The target was a DUF4488 domain-containing protein from Parabacteroides.

Target sequence: MKTILLLPVLSLWLLLATQAHAQVYHLHLSDNTCRITECVDTPQGVKPLGQTWKGNTFHDRFTLDFDRAIFTWEKEGKETYANKIINHTAKYAHHSFSTEQITANLTINSHRAVLQLIHFQNGQWIQVTYFCEIGN

Starting nanobody, numbered sequentially along the chain: EVQLVESGGGLVQPGGSLRLSCAASGYTFGINPMGWYRQAPGKGREFVAAIFWSGSTQYADSVKGRFTISRDNSKNTVYLQMNSLRAEDTAVYYCAALSNGDNPRAYWGQGTQVTVSS

Here is the predicted structure of the unmutated complex.
Amino acid sequence: MKTILLLPVLSLWLLLATQAHAQVYHLHLSDNTCRITECVDTPQGVKPLGQTWKGNTFHDRFTLDFDRAIFTWEKEGKETYANKIINHTAKYAHHSFSTEQITANLTINSHRAVLQLIHFQNGQWIQVTYFCEIGN
Amino acid sequence: EVQLVESGGGLVQPGGSLRLSCAASGYTFGINPMGWYRQAPGKGREFVAAIFWSGSTQYADSVKGRFTISRDNSKNTVYLQMNSLRAEDTAVYYCAALSNGDNPRAYWGQGTQVTVSS
């Protein structure tokens, strides 16, 4: 009798807990290339308005864990960067966030995503655009 | 709004040293990194060094081993220790700060002159 009453309550709590799933995105490339754009300083901020070209990728994978606030970037199966996510905002299918060295925009369309990273390297902001698929 | 004030420029002989300072004031929330750029007459502005809040640093190849950037977070101040100065280091040195976030923006100081001449 007590066991029957506890089972329905525990099942409801488990269902509610699973419905509060973490916002974690696992991204991998759908293309072997990326788009690289030089950024320029404008009165409206640092914008990707400079020269653009194709870049090579390194089997990049990204984990965007908004619940733990962790951004992870792997190249060729090796974690090359991991840092805390700050300034996260989300509106519809668009996520805007940053880390210490990166400003990022994620746009989701079904199981595909575009991840734009603006980062500081050797005195210059560059934007790298990755065309991704959302994985498990 | 962020204001940056540089100091410490001057005239120095080749092989000498100078220490530049840059104090940030105003709304400094989210400022990371801070750094130094320089501009010689008739040339474009050139990156020199940057320091992140974490203490991580980046340097231009032309100054590695001679210049050291450091930061005093309690004073919102960055320093550039310039050793083994050469005539080619002659320039106006600008402090720069970048606001972090969705719409990053660069802030610039007015510059301090460094002249390396015998």
């Amino acid at each position: 009798m007590k066991t029957i009453l506890l089972l329905p309550v525990l099942s409801l709590w488990l269902l509610l807990a699973t419905q509060a799933h973490a916002q974690v995105y696992h991204l991998h490339l759908s293309d072997n290339t990326c788009r690289i754009t030089e950024c320029v300083d404008t009165p409206q901020g640092v914008k990707p308005l400079g020269q653009t070209w194709k870049g090579n990728t390194f089997h990049d994978r990204f984990t965007l864990d908004f619940d733990r606030a962790i951004f992870t970037w792997e190249k060729e199966g090796k974690e090359t960067y991991a840092n805390k996510i700050i300034n996260h905002t989300a509106k519809y299918a668009h996520h805007s966030f940053s880390t210490e060295q990166i400003t990022a925009n994620l746009t989701i369309n079904s199981h595909r995503a575009v991840l734009q990273l603006i980062h500081f390297q050797n005195g210059q902001w560059i934007q790298v655009t990755y065309f991704c698929e959302i994985g498990n | 709004e962020v204001q940056l004030v540089e100091s410490g420029g001057g005239l120095v002989q080749p092989g000498g040293s100078l220490r530049l300072s840059c104090a940030a004031s105003g709304y400094t929330f989210g400022i990371n990194p801070m750094g130094w750029y320089r501009q010689a007459p008739g040339k474009g502005r050139e990156f020199v060094a940057a320091i992140f809040w974490s203490g991580s640093t980046q340097y231009a190849d032309s100054v590695k081993g001679r210049f050291t950037i450091s930061r005093d977070n309690s004073k919102n101040t960055v320093y550039l220790q310039m050793n083994s100065l050469r005539a080619e280091d002659t320039a106006v040195y600008y402090c720069a700060a970048l606001s972090n976030g969705d719409n990053p923006r660069a802030y610039w100081g007015q510059g301090t002159q460094v002249t390396v001449s015998s």

All structures and outcomes described here came from computational modelling and scoring of the interface, not from experiments.

## Candidate 1: positions 52, 98 and 103

With lysine in place of Phe52 in CDR2, plus methionine in place of Leu98 and glycine in place of Asn103 in CDR3, the nanobody scored below the starting sequence. Neither version had a reliable binding pose, so contacts could not explain the difference.

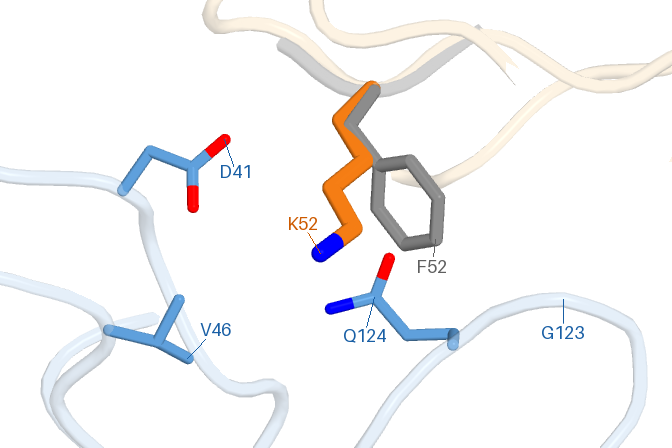
Lysine (orange) in place of Phe52 (gray) near target Asp41, Val46, Gly123 and Gln124 (blue), with the old binder overlaid on the new pose. Here and below, any dashes link polar atoms that lie close in one sampled model; some don't hold up in repeat predictions, and the text doesn't count them.

## Candidate 2: position 98

Glutamate in place of Leu98 came out behind the parent sequence, meaning the best design so far and here still the original. The model could not place this more acidic CDR3 with any certainty.

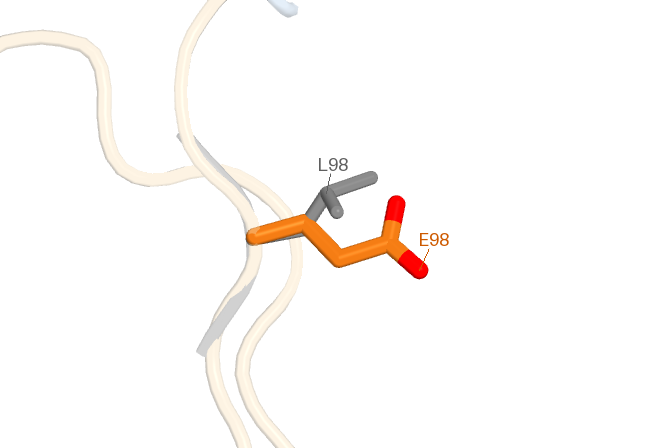
Glutamate in place of Leu98, with the old binder overlaid on the new pose and no target residue close enough to draw.

## Candidate 3: positions 102 and 105

Asparagine in place of Asp102 together with aspartate in place of Arg105 was inferior by the score. These CDR3 charge changes left the docking unresolved.

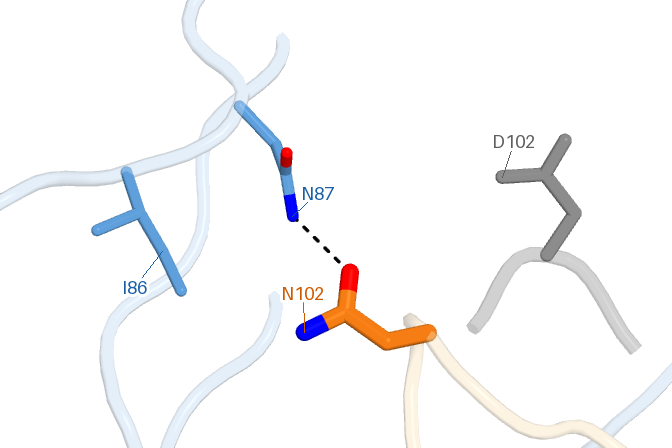
Asparagine in place of Asp102 near target Ile86 and Asn87, with the old binder overlaid on the new pose.

## Candidate 4: position 105

Isoleucine in place of Arg105 scored below the parent sequence. Trading a positive charge for a branched hydrophobic group gave no dependable pose to interpret.

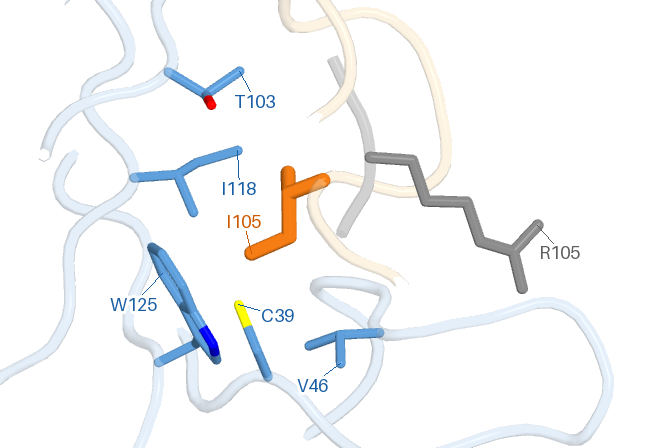
Isoleucine in place of Arg105 near target Val46, Ile118 and Trp125, with the old binder overlaid on the new pose.

## Candidate 5: positions 58 and 104

Lysine in place of Gln58 in CDR2 and isoleucine in place of Pro104 in CDR3 came out behind in the prediction. The binding geometry remained uncertain, as did the cause.

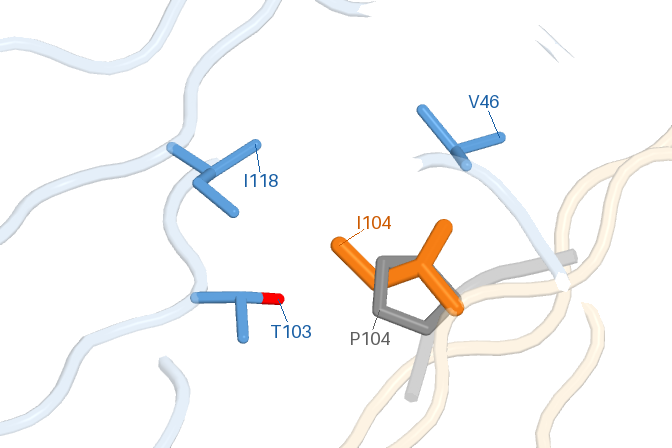
Isoleucine in place of Pro104 near target Val46, Thr103 and Ile118.

## Candidate 6: position 33

Isoleucine in place of Pro33 in CDR1 came out ahead and gave the new parent sequence. A credible pose appeared for the first time, with Ile33 resting against target Phe120 and Trp125. As the only change, this replacement earned the credit. Isoleucine probably covered those aromatic rings better than proline could, although releasing proline's backbone constraint may also have helped.

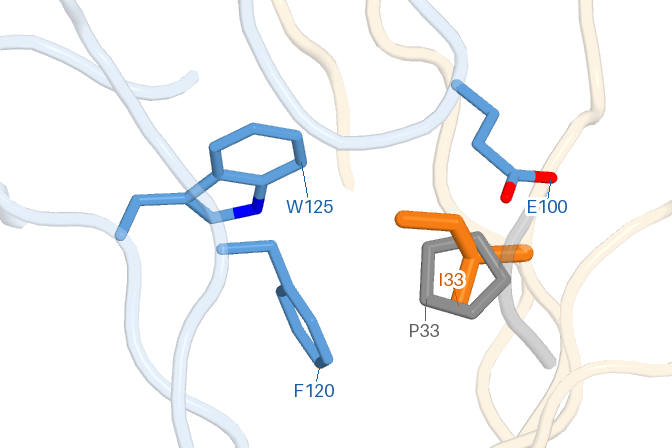
Isoleucine in place of Pro33 near target Glu100, Phe120 and Trp125.

## Candidate 7: positions 32 and 105

With aspartate in place of Asn32 in CDR1 and leucine in place of Arg105, the design scored far below the parent sequence. Asn32 had grazed target Ile86, and Arg105 had leaned on target Gly45. The candidate no longer docked reliably, and neither replacement could be blamed separately.

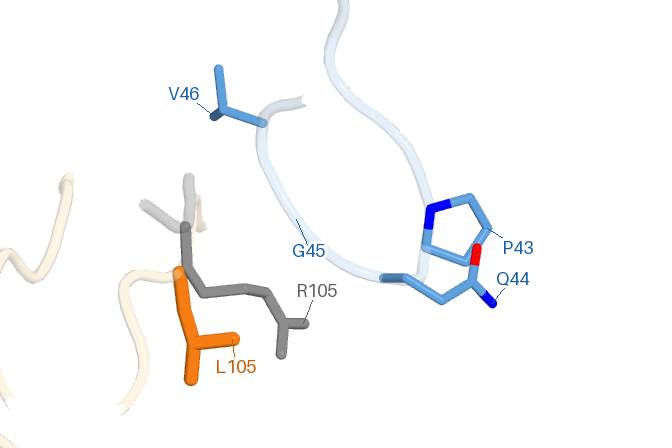
Leucine in place of Arg105 near target Pro43 to Val46, with the candidate overlaid on the earlier pose.

## Candidate 8: positions 98 and 101

Methionine in place of Leu98 with tyrosine in place of Gly101 was superior by the score, and both were kept. Met98 preserved leucine's contact with target Phe120. Where glycine had only brushed target Asn87 and Thr103, Tyr101 lay against target Ile86 and Asn87, plausibly covering surface that glycine could not reach. The neighboring binder Asn100 also gained hydrogen bonds to target Ser98 and Ile102.

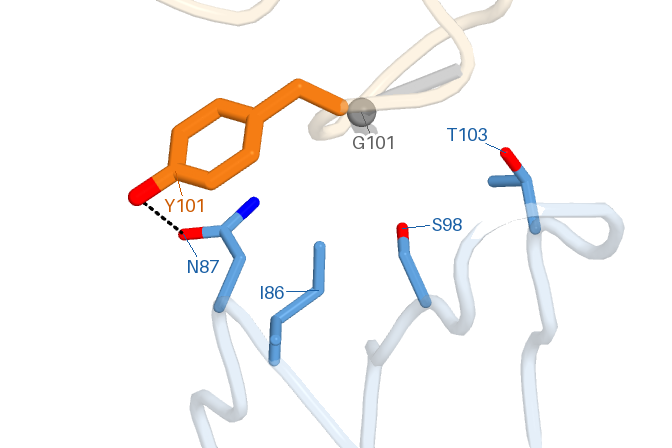
Tyrosine in place of Gly101 near target Ile86, Asn87, Ser98 and Thr103.

## Candidate 9: positions 52, 56 and 100

Leucine in place of Phe52, threonine in place of Ser56 and histidine in place of Asn100 came out far behind. Leu52 lost phenylalanine's contact with target Phe120, Thr56 gave up a marginal one with target Glu100, and binder Ile33 separated from target Trp125. His100 packed and hydrogen bonded extensively, which apparently did not offset the thinner coverage of those aromatic rings.

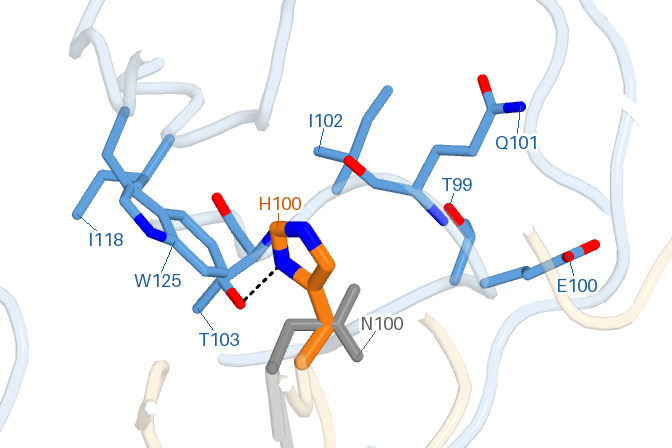
Histidine in place of Asn100 near target Gln101, Ile102, Thr103 and Trp125.

## Candidate 10: positions 100 and 106

Pairing valine in place of Asn100 with lysine in place of Ala106 proved inferior by the score. Valine kept a backbone hydrogen bond to target Thr103 but could not reproduce asparagine's side-chain bonds to the target backbone. Lys106 made a salt bridge with target Asp41, which alanine had scarcely reached, while binder Trp108 lost its hydrogen bond to that aspartate. The lost bonds may have outweighed the new charge pair.

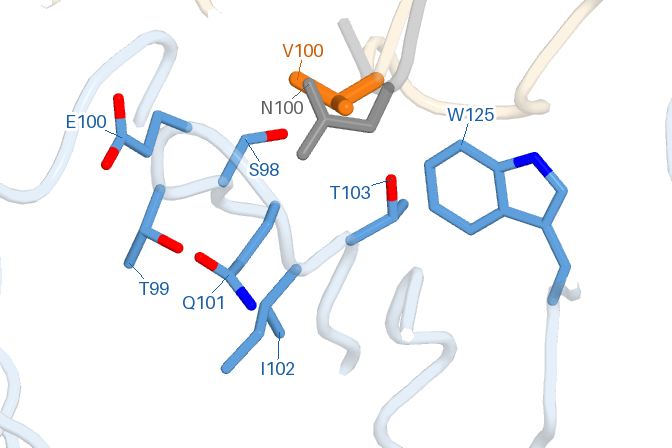
Valine in place of Asn100 near target Ser98 to Thr103 and Trp125.

## Candidate 11: positions 53, 100 and 102

Serine in place of Trp53, valine in place of Asn100 and asparagine in place of Asp102 scored above the parent sequence, and all three were carried forward. Val100 traded asparagine's side-chain hydrogen bonds for packing along target Glu100, Gln101 and Ile102, while staying against target Trp125. Trp53 had only skimmed target Glu100, Ser53 had no lasting contact, and binder position 102 stayed peripheral. Since valine had also appeared in the previous candidate, its companions evidently mattered, though their contacts did not show how.

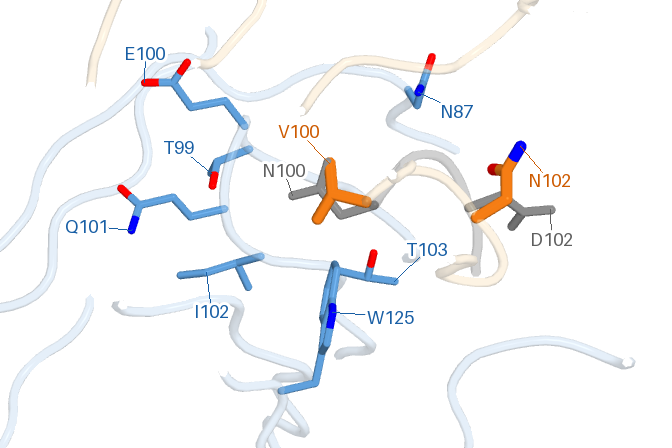
Valine in place of Asn100 and asparagine in place of Asp102 near target Asn87, Gln101, Ile102 and Trp125.

## Candidate 12: positions 100 and 105

With histidine in place of Val100 and asparagine in place of Arg105, the candidate fell far behind in the prediction. His100 made only glancing contacts and lacked valine's backbone bond to target Thr103. Asn105, perhaps too short, lost arginine's hydrogen bond to the target Pro43 backbone and its packing against target Gln44. Binder Pro104 also left target Trp125.

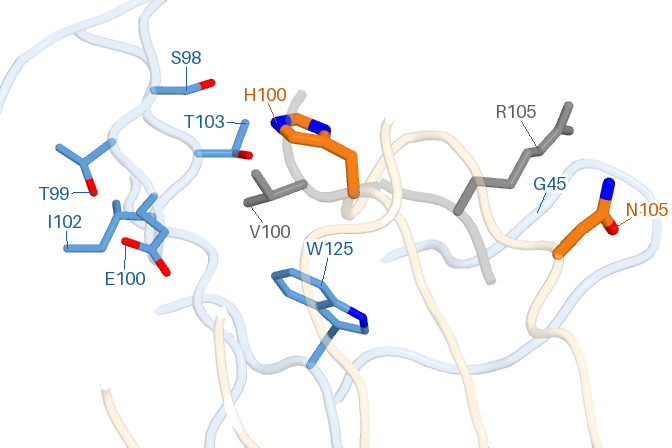
Histidine in place of Val100 and asparagine in place of Arg105 near target Gly45, Ser98, Thr103 and Trp125.

## Candidate 13: positions 54 and 102

Arginine in place of Ser54 plus leucine in place of Asn102 scored below the parent sequence. Serine's hydrogen bond to target Glu100 disappeared, and arginine merely brushed target Asn83. Leu102 engaged more than asparagine had, settling against target Asn87, Ser96 and Phe97, so the loss in CDR2 seemed the likelier cause.

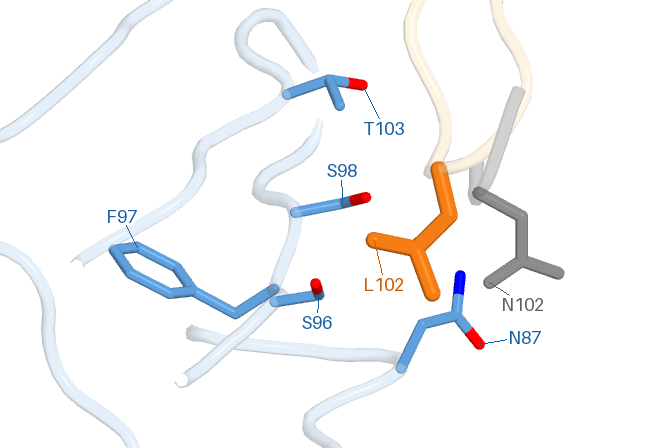
Leucine in place of Asn102 near target Asn87, Ser96, Phe97 and Ser98.

## Candidate 14: positions 101, 104 and 106

Lysine in place of Tyr101, serine in place of Pro104 and tyrosine in place of Ala106 were together far inferior by the score. Lys101 touched target Asn87 instead of Ile86, and Ser104 lost proline's backbone hydrogen bond with target Val46. Tyr106 reached target Trp125, but binder Met98 lost contact with that ring. Removing a rigid proline while adding bulk nearby may have reshaped CDR3.

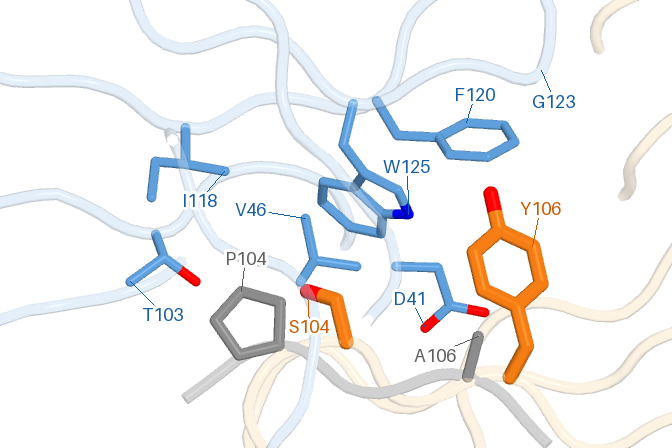
Serine in place of Pro104 and tyrosine in place of Ala106 near target Asp41, Val46 and Trp125.

## Candidate 15: positions 59, 100 and 105

Aspartate in place of Tyr59, leucine in place of Val100 and tryptophan in place of Arg105 came out far behind. Asp59 shed a faint contact with target Asn122. Leu100 and Trp105 both met target Val46 and Trp125, but their predecessors' hydrogen bonds to target Thr103 and Pro43 were gone. The larger hydrophobic groups may have drawn the loop out of position.

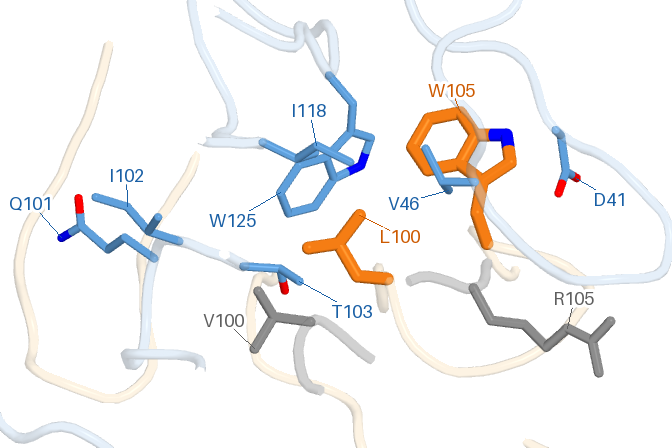
Leucine in place of Val100 and tryptophan in place of Arg105 near target Asp41, Val46, Thr103 and Trp125.

## Candidate 16: positions 58 and 101

A design with tyrosine in place of Gln58 and serine in place of Tyr101 scored far below the parent sequence. Gln58 had hydrogen bonded to the target Asn122 backbone, and Tyr101 had covered target Ile86. No trustworthy pose remained, suggesting that at least one had served as an anchor.

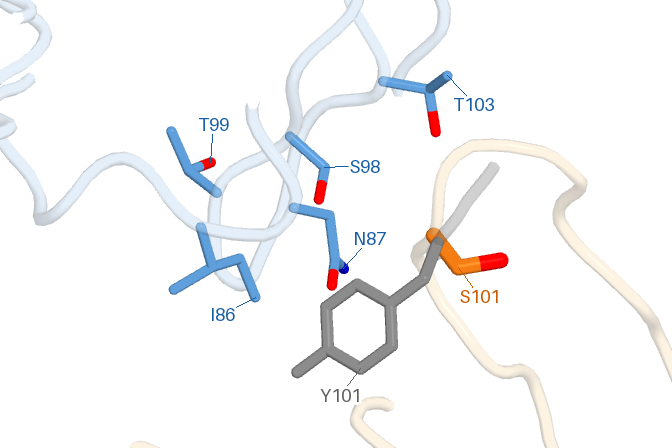
Serine in place of Tyr101 near target Ile86, Asn87 and Ser98.

## Candidate 17: positions 32 and 52

Serine in place of Asn32 with tryptophan in place of Phe52 was inferior by the score. The shorter serine lost asparagine's hydrogen bond to the target Glu100 backbone. Trp52 kept contact with target Gln101 and Phe120 but not Glu100, so the larger ring gained no new partner.

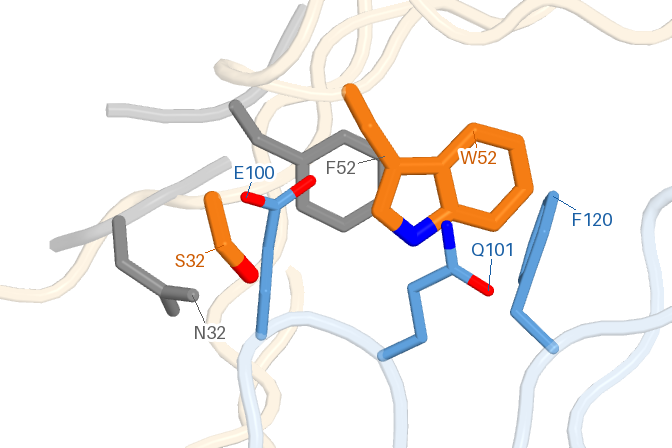
Tryptophan in place of Phe52 and serine in place of Asn32 near target Glu100, Gln101 and Phe120.

## Candidate 18: positions 32 and 106

Glutamate in place of Asn32 and lysine in place of Ala106 came out ahead in the prediction, and both were kept. Glu32 exchanged a hydrogen bond to the target backbone for packing against target Ile86 and Glu100, despite the latter's like charge. Lys106 lay against target Asp41 and Val46, which alanine had only grazed, and binder Val100 shifted its contacts toward target Ser98. The longer side chains may have added enough packing to offset the repulsion.

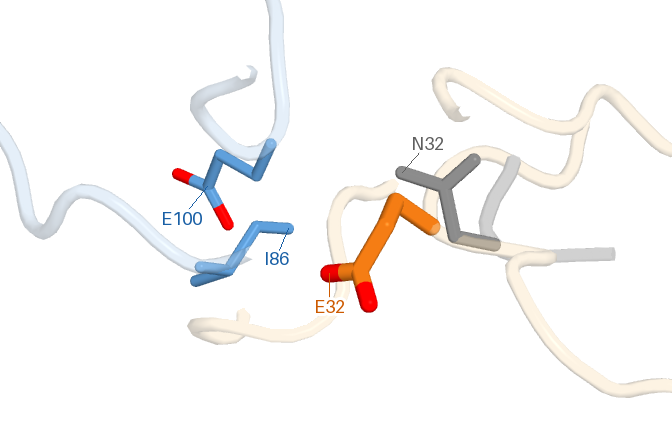
Glutamate in place of Asn32 near target Ile86 and Glu100.

## What the predictions favored

Candidate 18 was the best design overall, scoring far above the start with a confidently modelled interface.

Final sequence: EVQLVESGGGLVQPGGSLRLSCAASGYTFGIEIMGWYRQAPGKGREFVAAIFSSGSTQYADSVKGRFTISRDNSKNTVYLQMNSLRAEDTAVYYCAAMSVYNNPRKYWGQGTQVTVSS

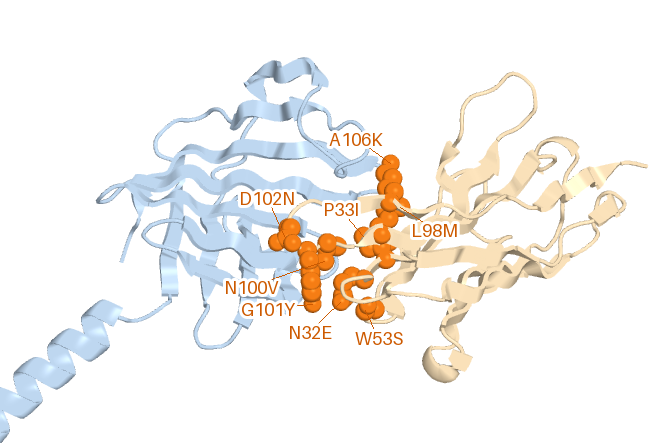
The final complex, with the target pale blue, the binder pale orange and side chains that differ from the start as orange spheres.

The predictions favored hydrophobic coverage of target Phe120 and Trp125. The binder's Ile33, the only gain tested alone, met both rings, as did Met98, while Ala50 and Phe52 added to the cover on the phenylalanine. In CDR3, the best designs had compact Val100 bonding through its backbone to target Thr103, aromatic Tyr101 against target Ile86, and Pro104 paired with the target Val46 backbone. The binder's Tyr37, Ser54, Gln58 and Arg105 supplied polar groups for hydrogen bonds, and long side chains at 32 and 106 were favored as a pair.

The predictions argued against histidine or leucine at binder position 100, and against replacing its Phe52, Gln58, Tyr101, Pro104 or Arg105, although most of that evidence came from combined replacements. Added bulk was best avoided wherever it came at the cost of existing hydrogen bonds or coverage of the target's aromatic pair.